The target is an HTH MerR-type domain-containing protein from Bacteroidales, and the sequence used here may be just one domain of it.

Target sequence: MEKLYYSIREAADMLGEQVSLVRFWSNSFPKLLKPSRNGRGDRIYTASDIEVLRQIHYLVKGKGMTLEGAGRELSSRRSEVEARVRVLSSLKAIRAQLVEIKNSL

The binder is a nanobody (VHH) of 124 residues.

Starting design: QVQLQESGGGLVQAGGSLRLSCAASGRISDLAAVGWFRQAPGKEREFVATVWLRFGYTVYADFVKGRFTLSRDNAKNMVYLQMNSLKPEDTAVYYCGAATRIGNAKKADRYDYWGQGTQVTVSS

In silico complex, binder last:
């Protein structure tokens, strides 16, 4: 069964970062990151939300951009973002196939 | 359960390279992450690198500084650690670990399964 939602803690752990940074980025990019909230009011992140967080992480931490610069870059590179989403979808399909193989063992 | 088997260790001169392999078998459908730790004599297990299987994201220890690259072959259920620019301080037993839940990748107690380890020795 594919996990649909991730907690802020899980998102931070997958990036190797602190929860406070993920919260800060979620607040800083309201047009790019719109995580839902569960019944307790906790932020929950979809796979798409986590991919946006990863892109921010790459631009800010990897390439040294300011938050504003990263926001503009992501907004102007929607086709590259869509390409990365297609790659992630392919990886999900591969994972699903691996799960099927694992379940047959 | 899950079985992990490391290979690829050995003796190498400083500046050299090795590629470690971790083969996973058993009930691997429940795994969230596979990663590498190392342990030198008299020290605690130290985090090296981990990949989150669902998205392919990797987390590296700070000391790696681009010298090591973690990759995988999903068809063979293999995870590889390419180690370049090796230093004598990289000498350790390297362990493959697997976690069933998302958590802090850098903490060894988050890993549910371990391999037997493979020795890496880097001579000066």
């Amino acid at each position: 069964m594919e996990k649909l939602y991730y907690s802020i803690r899980e998102a931070a752990d997958m990036l190797g970062e602190q929860v406070s940074l993920v919260r800060f980025w979620s607040n800083s990019f309201p047009k790019l990151l719109k995580p839902s909230r569960n019944g307790r009011g906790d932020r929950i992140y979809t796979a798409s939300d986590i991919e946006v967080l990863r892109q921010i992480h790459y631009l800010v931490k990897g390439k040294g951009m300011t938050l504003e610069g990263a926001g503009r870059e992501l907004s102007s590179r929607r086709s590259e973002v869509e390409a990365r989403v297609r790659v992630l979808s392919s990886l999900k399909a591969i994972r699903a196939q691996l799960v099927e193989i694992k379940n047959s063992l | 359960q899950v079985q992990l088997q490391e290979s690829g260790g050995g003796l190498v001169q400083a500046g050299g390279s090795l590629r470690l392999s971790c083969a996973a078998s058993g009930r691997i459908s429940d795994l969230a992450a596979v990663g590498w730790f190392r342990q030198a004599p008299g020290k605690e297990r130290e985090f090296v690198a981990t990949v989150w299987l669902r998205f392919g994201y990797t987390v590296y220890a700070d000391f790696v500084k681009g010298r090591f690259t973690l990759s995988r072959d999903n068809a063979k259920n293999m995870v590889y650690l390419q180690m370049n620019s090796l230093k004598p301080e990289d000498t350790a037993v390297y362990y493959c670990g697997a976690a069933t839940r998302i958590g802090n990748a850098k903490k060894a107690d988050r890993y549910d399964y371990w391999g037997q380890g493979t020795q890496v020795t880097v001579s000066s």

The site on the target combines the helical residues Glu10, Asp13, Met14, Leu15, Ala47, Ile50, Glu51 and Arg54 with the loop residues Glu2, Lys3, Tyr6 and Gly16. Numbering runs sequentially along each chain and follows no antibody scheme. All structures and binding outcomes here are computed, not measured. Every replacement is made in the binder, on the running best, which begins as the starting design and changes only when a trial improves on it.

What happens in trial 1, with L31Y in CDR1 and W52V and Y57W in CDR2?

Prediction: Computed binding goes down sharply, and no reliable pose emerges. In the starting design, binder Trp52 rests on target Asp13 and Met14 and hydrogen-bonds to the Asp13 backbone. Valine is much smaller and has no side-chain donor, a plausible cost, although three simultaneous replacements leave the cause open.

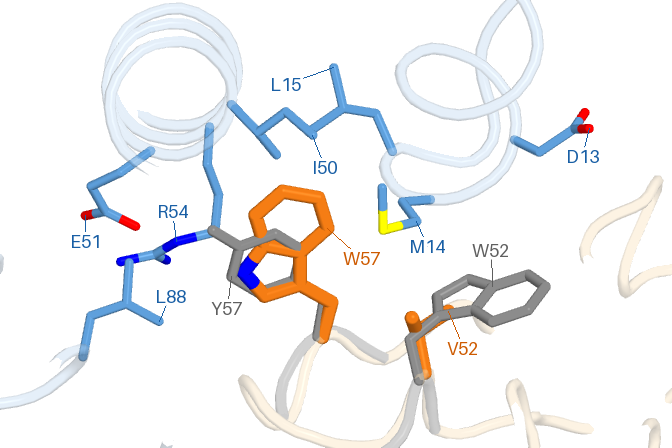
Y57W and W52V are shown with target Asp13, Met14, Ile50 and Arg54, with old side chains gray, new ones orange and target residues blue. Only one of the repeated predictions is pictured each time, with dashes for its possible hydrogen bonds; the text follows the consensus of the predictions, so the two can differ.

How does Y57F, in CDR2, fare by itself in trial 2?

Prediction: Predicted binding is stronger, and this becomes the running best. Binder Tyr57 lay against target Ile50 and Arg54 and hydrogen-bonded to Glu51. Phenylalanine gives up that bond but, in a shifted pose, also reaches target Met14 and Leu15, while binder Phe55 gains contact with target Ile50. Broader nonpolar packing appears to outweigh the lost bond.

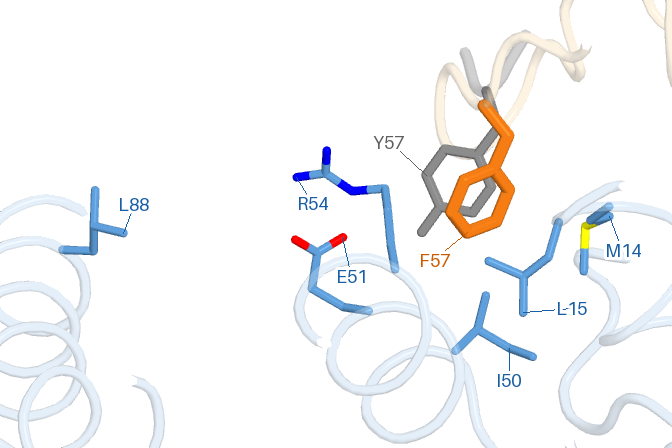
Y57F is shown with target Met14, Leu15, Ile50, Glu51 and Arg54.

Trial 3 combines W52H with G103Y and N104Y in CDR3. What follows?

Prediction: The set is predicted to be severely damaging, leaving no dependable pose. Histidine offers less surface to target Met14 than binder Trp52 did. Binder Gly103 and Asn104 only grazed target Asp13, and two tyrosines there might crowd the interface or reshape the loop.

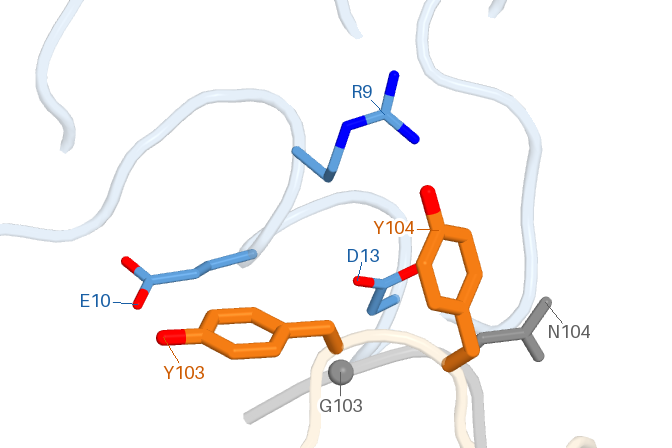
N104Y and G103Y appear with target Arg9, Glu10 and Asp13.

What do W52Y, R54K, F55W and N104E do in trial 4?

Prediction: Predicted binding is far weaker, and the placement is uncertain. Binder Arg54 had a salt bridge to target Glu2 and hydrogen bonds to Tyr6 and the Lys3 backbone. Binder Phe55 fitted among target Tyr6, Met14, Ala47 and Ile50, where tryptophan may be too bulky. The new glutamate could also be repelled by target Asp13.

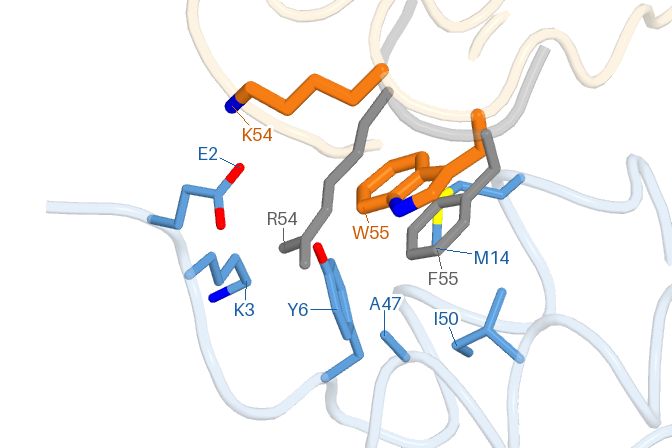
F55W and R54K are drawn with target Glu2, Lys3, Tyr6, Met14 and Ala47.

In trial 5, what comes of F57W, I102F, G103S and N104K?

Prediction: The combination is computed to be highly unfavorable, with no trustworthy pose. It disturbs two packing residues at once: binder Phe57, and binder Ile102, which sat against target Lys3, Tyr6, Glu10 and Met14. A rigid ring may fit poorly in place of isoleucine, but no replacement is isolated.

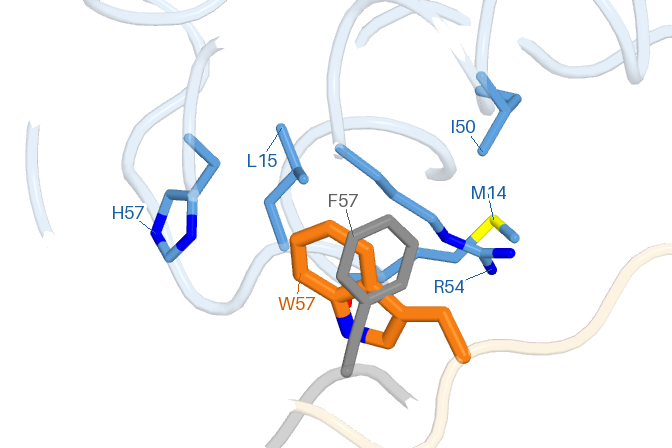
F57W is shown with target Met14, Leu15, Ile50 and Arg54.

Where do F55Y, F57W and G103S lead in trial 6?

Prediction: Computed binding goes up, and all three enter the running best. Binder Tyr55 hydrogen-bonds to target Tyr6 and packs against it and Ala47. Binder Trp57 covers target Met14, Ala47, Ile50 and Arg54 and bonds to Glu51, so it seems to combine broad packing with a polar link. Binder Ser103 still only brushes target Asp13.

As the pose shifts, binder Trp52 and Lys106 gain hydrogen bonds to the target backbone at Met14 and Gly16, respectively. The credit belongs to the group, but F57W and G103S are evidently not harmful in every setting.

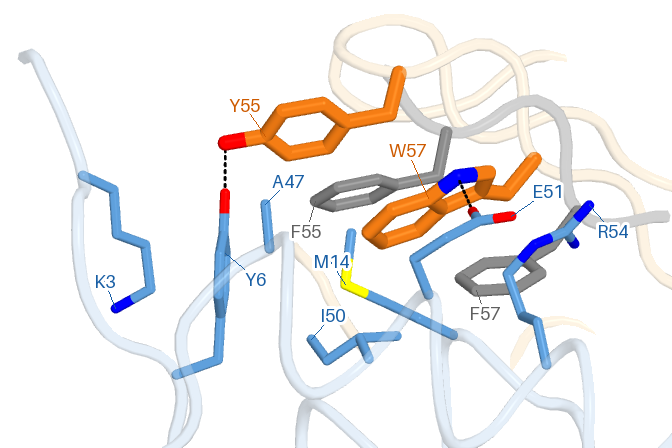
F57W and F55Y appear with target Tyr6, Met14, Ala47, Ile50 and Glu51.

Trial 7 pairs I102L with N104F, both in CDR3. What is the result?

Prediction: Computed binding drops steeply, and the complex has no reliable arrangement. Leucine branches differently from binder Ile102 and may fit less well against target Tyr6, Glu10 and Met14. Alternatively, phenylalanine may be ill suited to the spot beside target Asp13.

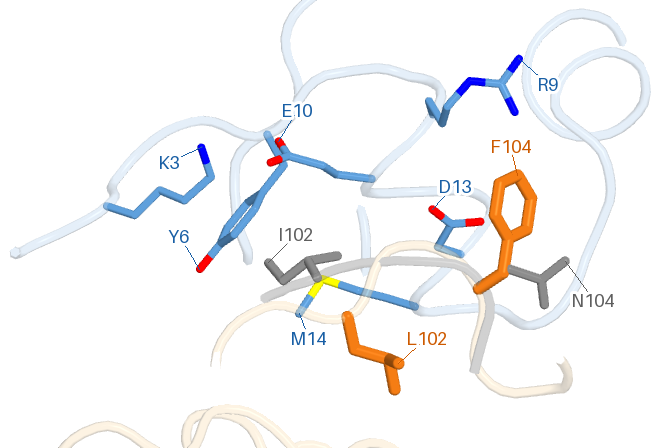
I102L and N104F are drawn with target Tyr6, Glu10, Asp13 and Met14.

What is the effect of R54K, Y55F, W57Y and N104S in trial 8?

Prediction: Predicted binding is much weaker. Binder Lys54 gains a salt bridge to target Glu2, but Phe55 cannot hydrogen-bond to target Tyr6. Binder Tyr57 keeps the bond to target Glu51 while losing Met14 and Ala47, and binder Lys106 lets go of target Gly16. These losses probably outweigh the new charge pair.

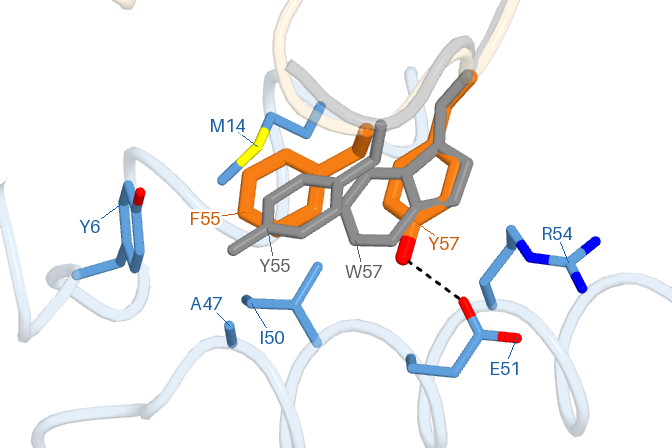
W57Y and Y55F are shown with target Tyr6, Met14, Ala47, Ile50 and Glu51.

How does the design respond to W52Y, R54T, W57N and I102L in trial 9?

Prediction: Together they are predicted to be very damaging, and no convincing pose remains. All four positions held contacts. Threonine lacks the charge and reach that binder Arg54 brought to target Lys3 and Tyr6, and asparagine can hardly cover the nonpolar patch under binder Trp57.

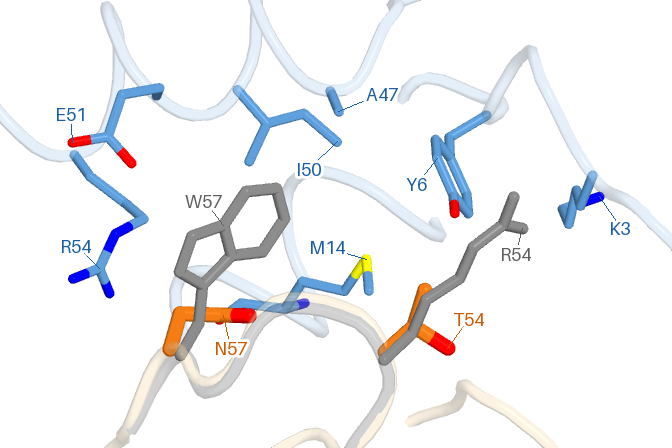
W57N and R54T appear with target Lys3, Tyr6, Met14, Ile50 and Glu51.

What does A105P, in CDR3, do alone in trial 10?

Prediction: It is computed to be strongly unfavorable, with no settled pose. Binder Ala105 had no consistent contact with the target, so lost contacts do not explain this. Proline restricts the backbone and may alter the loop's shape in this design.

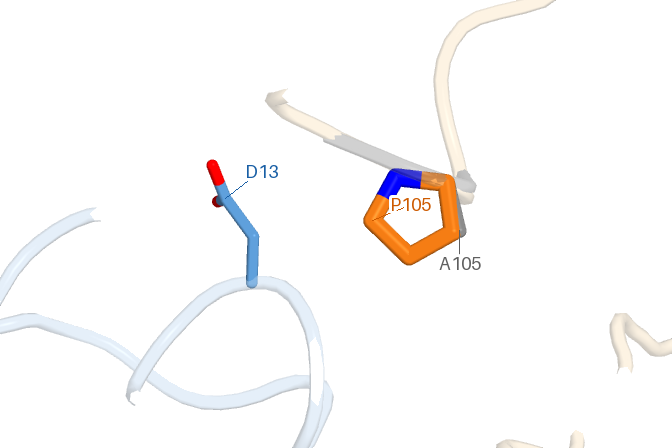
A105P is shown with target Asp13.

And what of R54K, in CDR2, on its own in trial 11?

Prediction: The replacement is predicted to be tolerated, with binding about the same, so the running best stands. Binder Lys54 keeps the hydrogen bond to the target Lys3 backbone and trades the one to Tyr6 for packing and a salt bridge with Glu2. Either long, positive side chain seems to suit this spot.

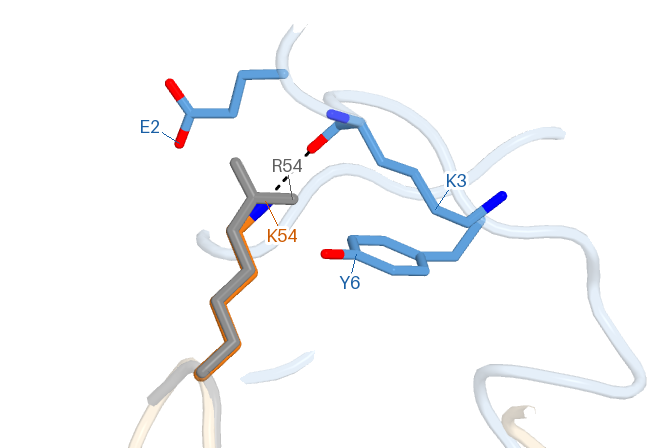
R54K is drawn with target Glu2, Lys3 and Tyr6.

Trial 12 brings together A99L and A105P in CDR3. How do they fare?

Prediction: The pair is predicted to be advantageous and joins the running best. Binder Pro105 now rests against target Asp13, while Leu99, like the alanine before it, makes no lasting target contact. Only A99L separates this design from trial 10, so leucine may help the loop adopt a shape that accommodates proline. Leucine is not tested alone.

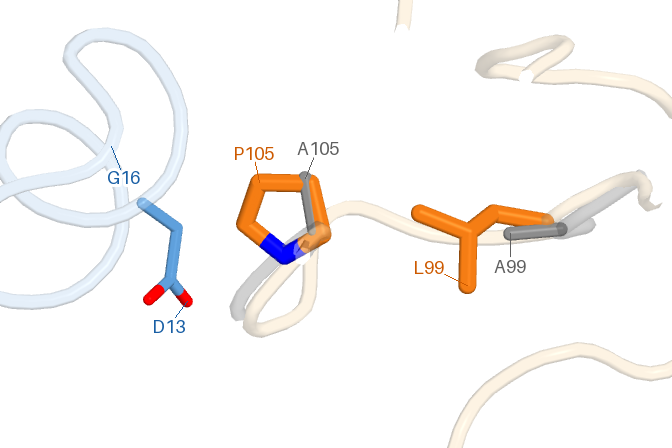
A105P and A99L are shown with target Asp13 and Gly16.

What follows from W57Y, V59W, I102H and S103Y in trial 13?

Prediction: Computed binding falls a long way, and no credible pose is found. Tyrosine shrinks the ring at binder position 57, tryptophan adds bulk where binder Val59 met target Gly16, and histidine puts a polar ring where binder Ile102 met target Tyr6 and Met14. Any of these could contribute.

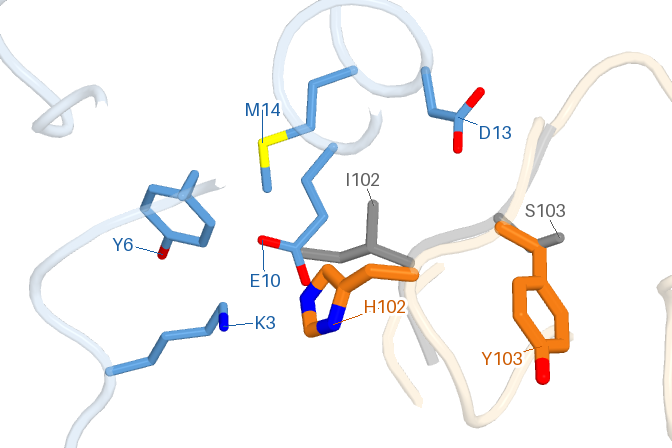
I102H and S103Y appear with target Tyr6, Glu10, Asp13 and Met14.

In trial 14, what happens with I28T in CDR1, R54K, S103R and A108P?

Prediction: Predicted binding is stronger, and the running best takes all four. Binder Lys54 retains the links to target Glu2 and the Lys3 backbone but loses the bond to Tyr6. Binder Thr28 and Pro108 make no regular target contact, and Arg103 only skims target Asp13. The contacts do not explain the gain, though added positive charge near an acidic surface or a stiffer CDR3 might.

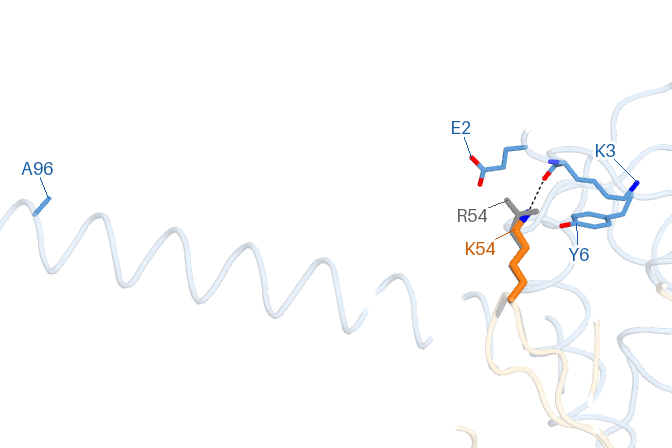
R54K is shown with target Glu2, Lys3 and Tyr6.

What do W52G, Y55E and R103L produce in trial 15?

Prediction: The trio is computed to be very unfavorable, and its pose is unresolved. Glycine removes the binder ring that covered target Asp13 and Met14. Glutamate puts a charge where binder Tyr55 lay among target Tyr6, Met14 and Ala47. Losing both rings likely strips away much of the packing.

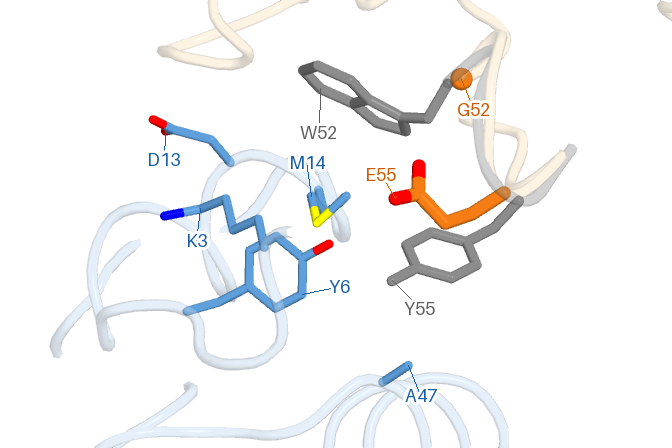
Y55E and W52G are drawn with target Tyr6, Asp13, Met14 and Ala47.

How does trial 16 turn out, with Y55I, V59F, I102L and R103H?

Prediction: Computed binding goes down heavily. Binder Ile55 only grazes target Met14, giving up Tyr6 and Ala47. In the shifted pose, binder Phe59 trades target Gly16 for Met14, and Leu102 adds target Met1 and Asp13. Meanwhile, binder Lys54 loses its bond to target Lys3, and Trp57 loses target Ala47 and Glu51. The new contacts apparently cannot offset a disrupted CDR2.

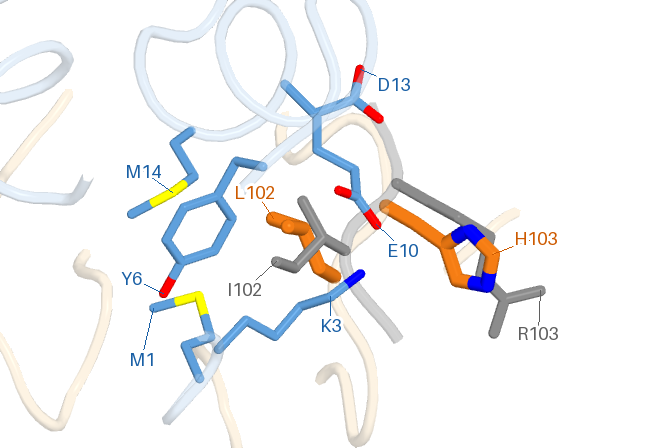
I102L and R103H appear with target Met1, Tyr6, Glu10, Asp13 and Met14.

What is the outcome of W52Y with R103H in trial 17?

Prediction: Predicted binding is weaker. Binder Tyr52 still touches target Met14 but loses the backbone hydrogen bond and the packing on Asp13. Binder Tyr55 also loses target Tyr6 and Met14, although the backbone of binder Thr58 gains a bond to target Arg54. His103 remains as peripheral as the arginine was, so the smaller ring at 52 is the likelier cause, though it is not isolated.

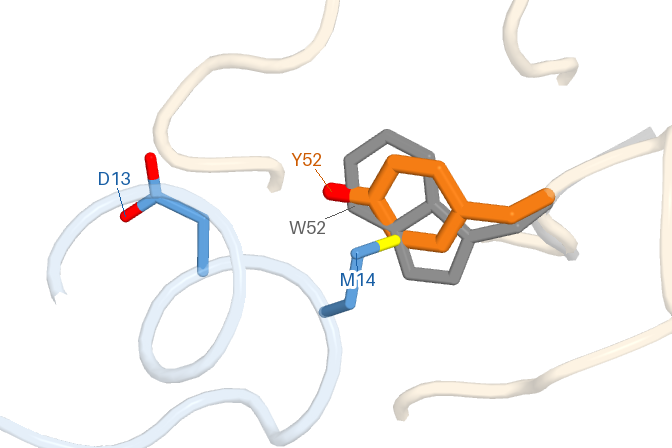
W52Y is shown with target Asp13 and Met14.

The overall best is the design from trial 14, with far stronger predicted binding than the start and a confidently modelled interface. It carries I28T, R54K, F55Y, Y57W, A99L, G103R, A105P and A108P.

Final design: QVQLQESGGGLVQAGGSLRLSCAASGRTSDLAAVGWFRQAPGKEREFVATVWLKYGWTVYADFVKGRFTLSRDNAKNMVYLQMNSLKPEDTAVYYCGALTRIRNPKKPDRYDYWGQGTQVTVSS

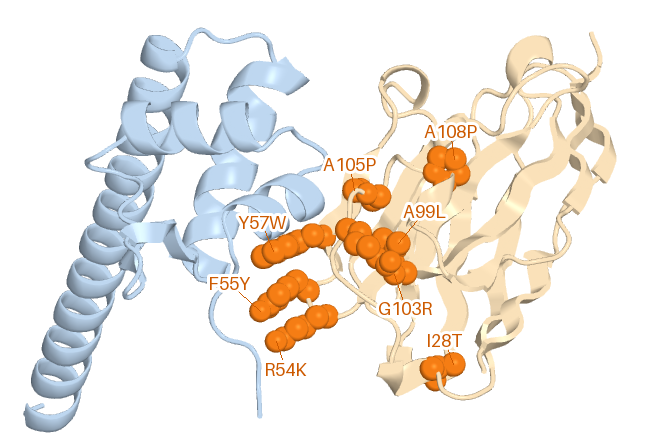
The whole final complex shows the target in pale blue, the binder in pale orange and the side chains that differ from the start as orange spheres.

For this target, the predictions favor three aromatic CDR2 side chains around target Met14, each also making a hydrogen bond: binder Trp52 to the target Met14 backbone, Tyr55 to target Tyr6, and Trp57 to target Glu51. Binder position 54 suits lysine or arginine, facing target Glu2 and Lys3. Compact nonpolar residues flank the rings, with binder Val59 on target Leu15 and Gly16, and binder Ile102 on target Tyr6, Glu10 and Met14. In CDR3, the binder's Asn104 backbone and Pro105 meet target Asp13, and binder Lys106 bonds to the target Gly16 backbone.

The predictions disfavor proline at binder position 105 without Leu99. They also argue against shrinking Trp52, removing the ring at 55 or 57, enlarging Val59, and replacing Ile102 or Asn104, though these warnings all come from grouped replacements and are less certain for any one position.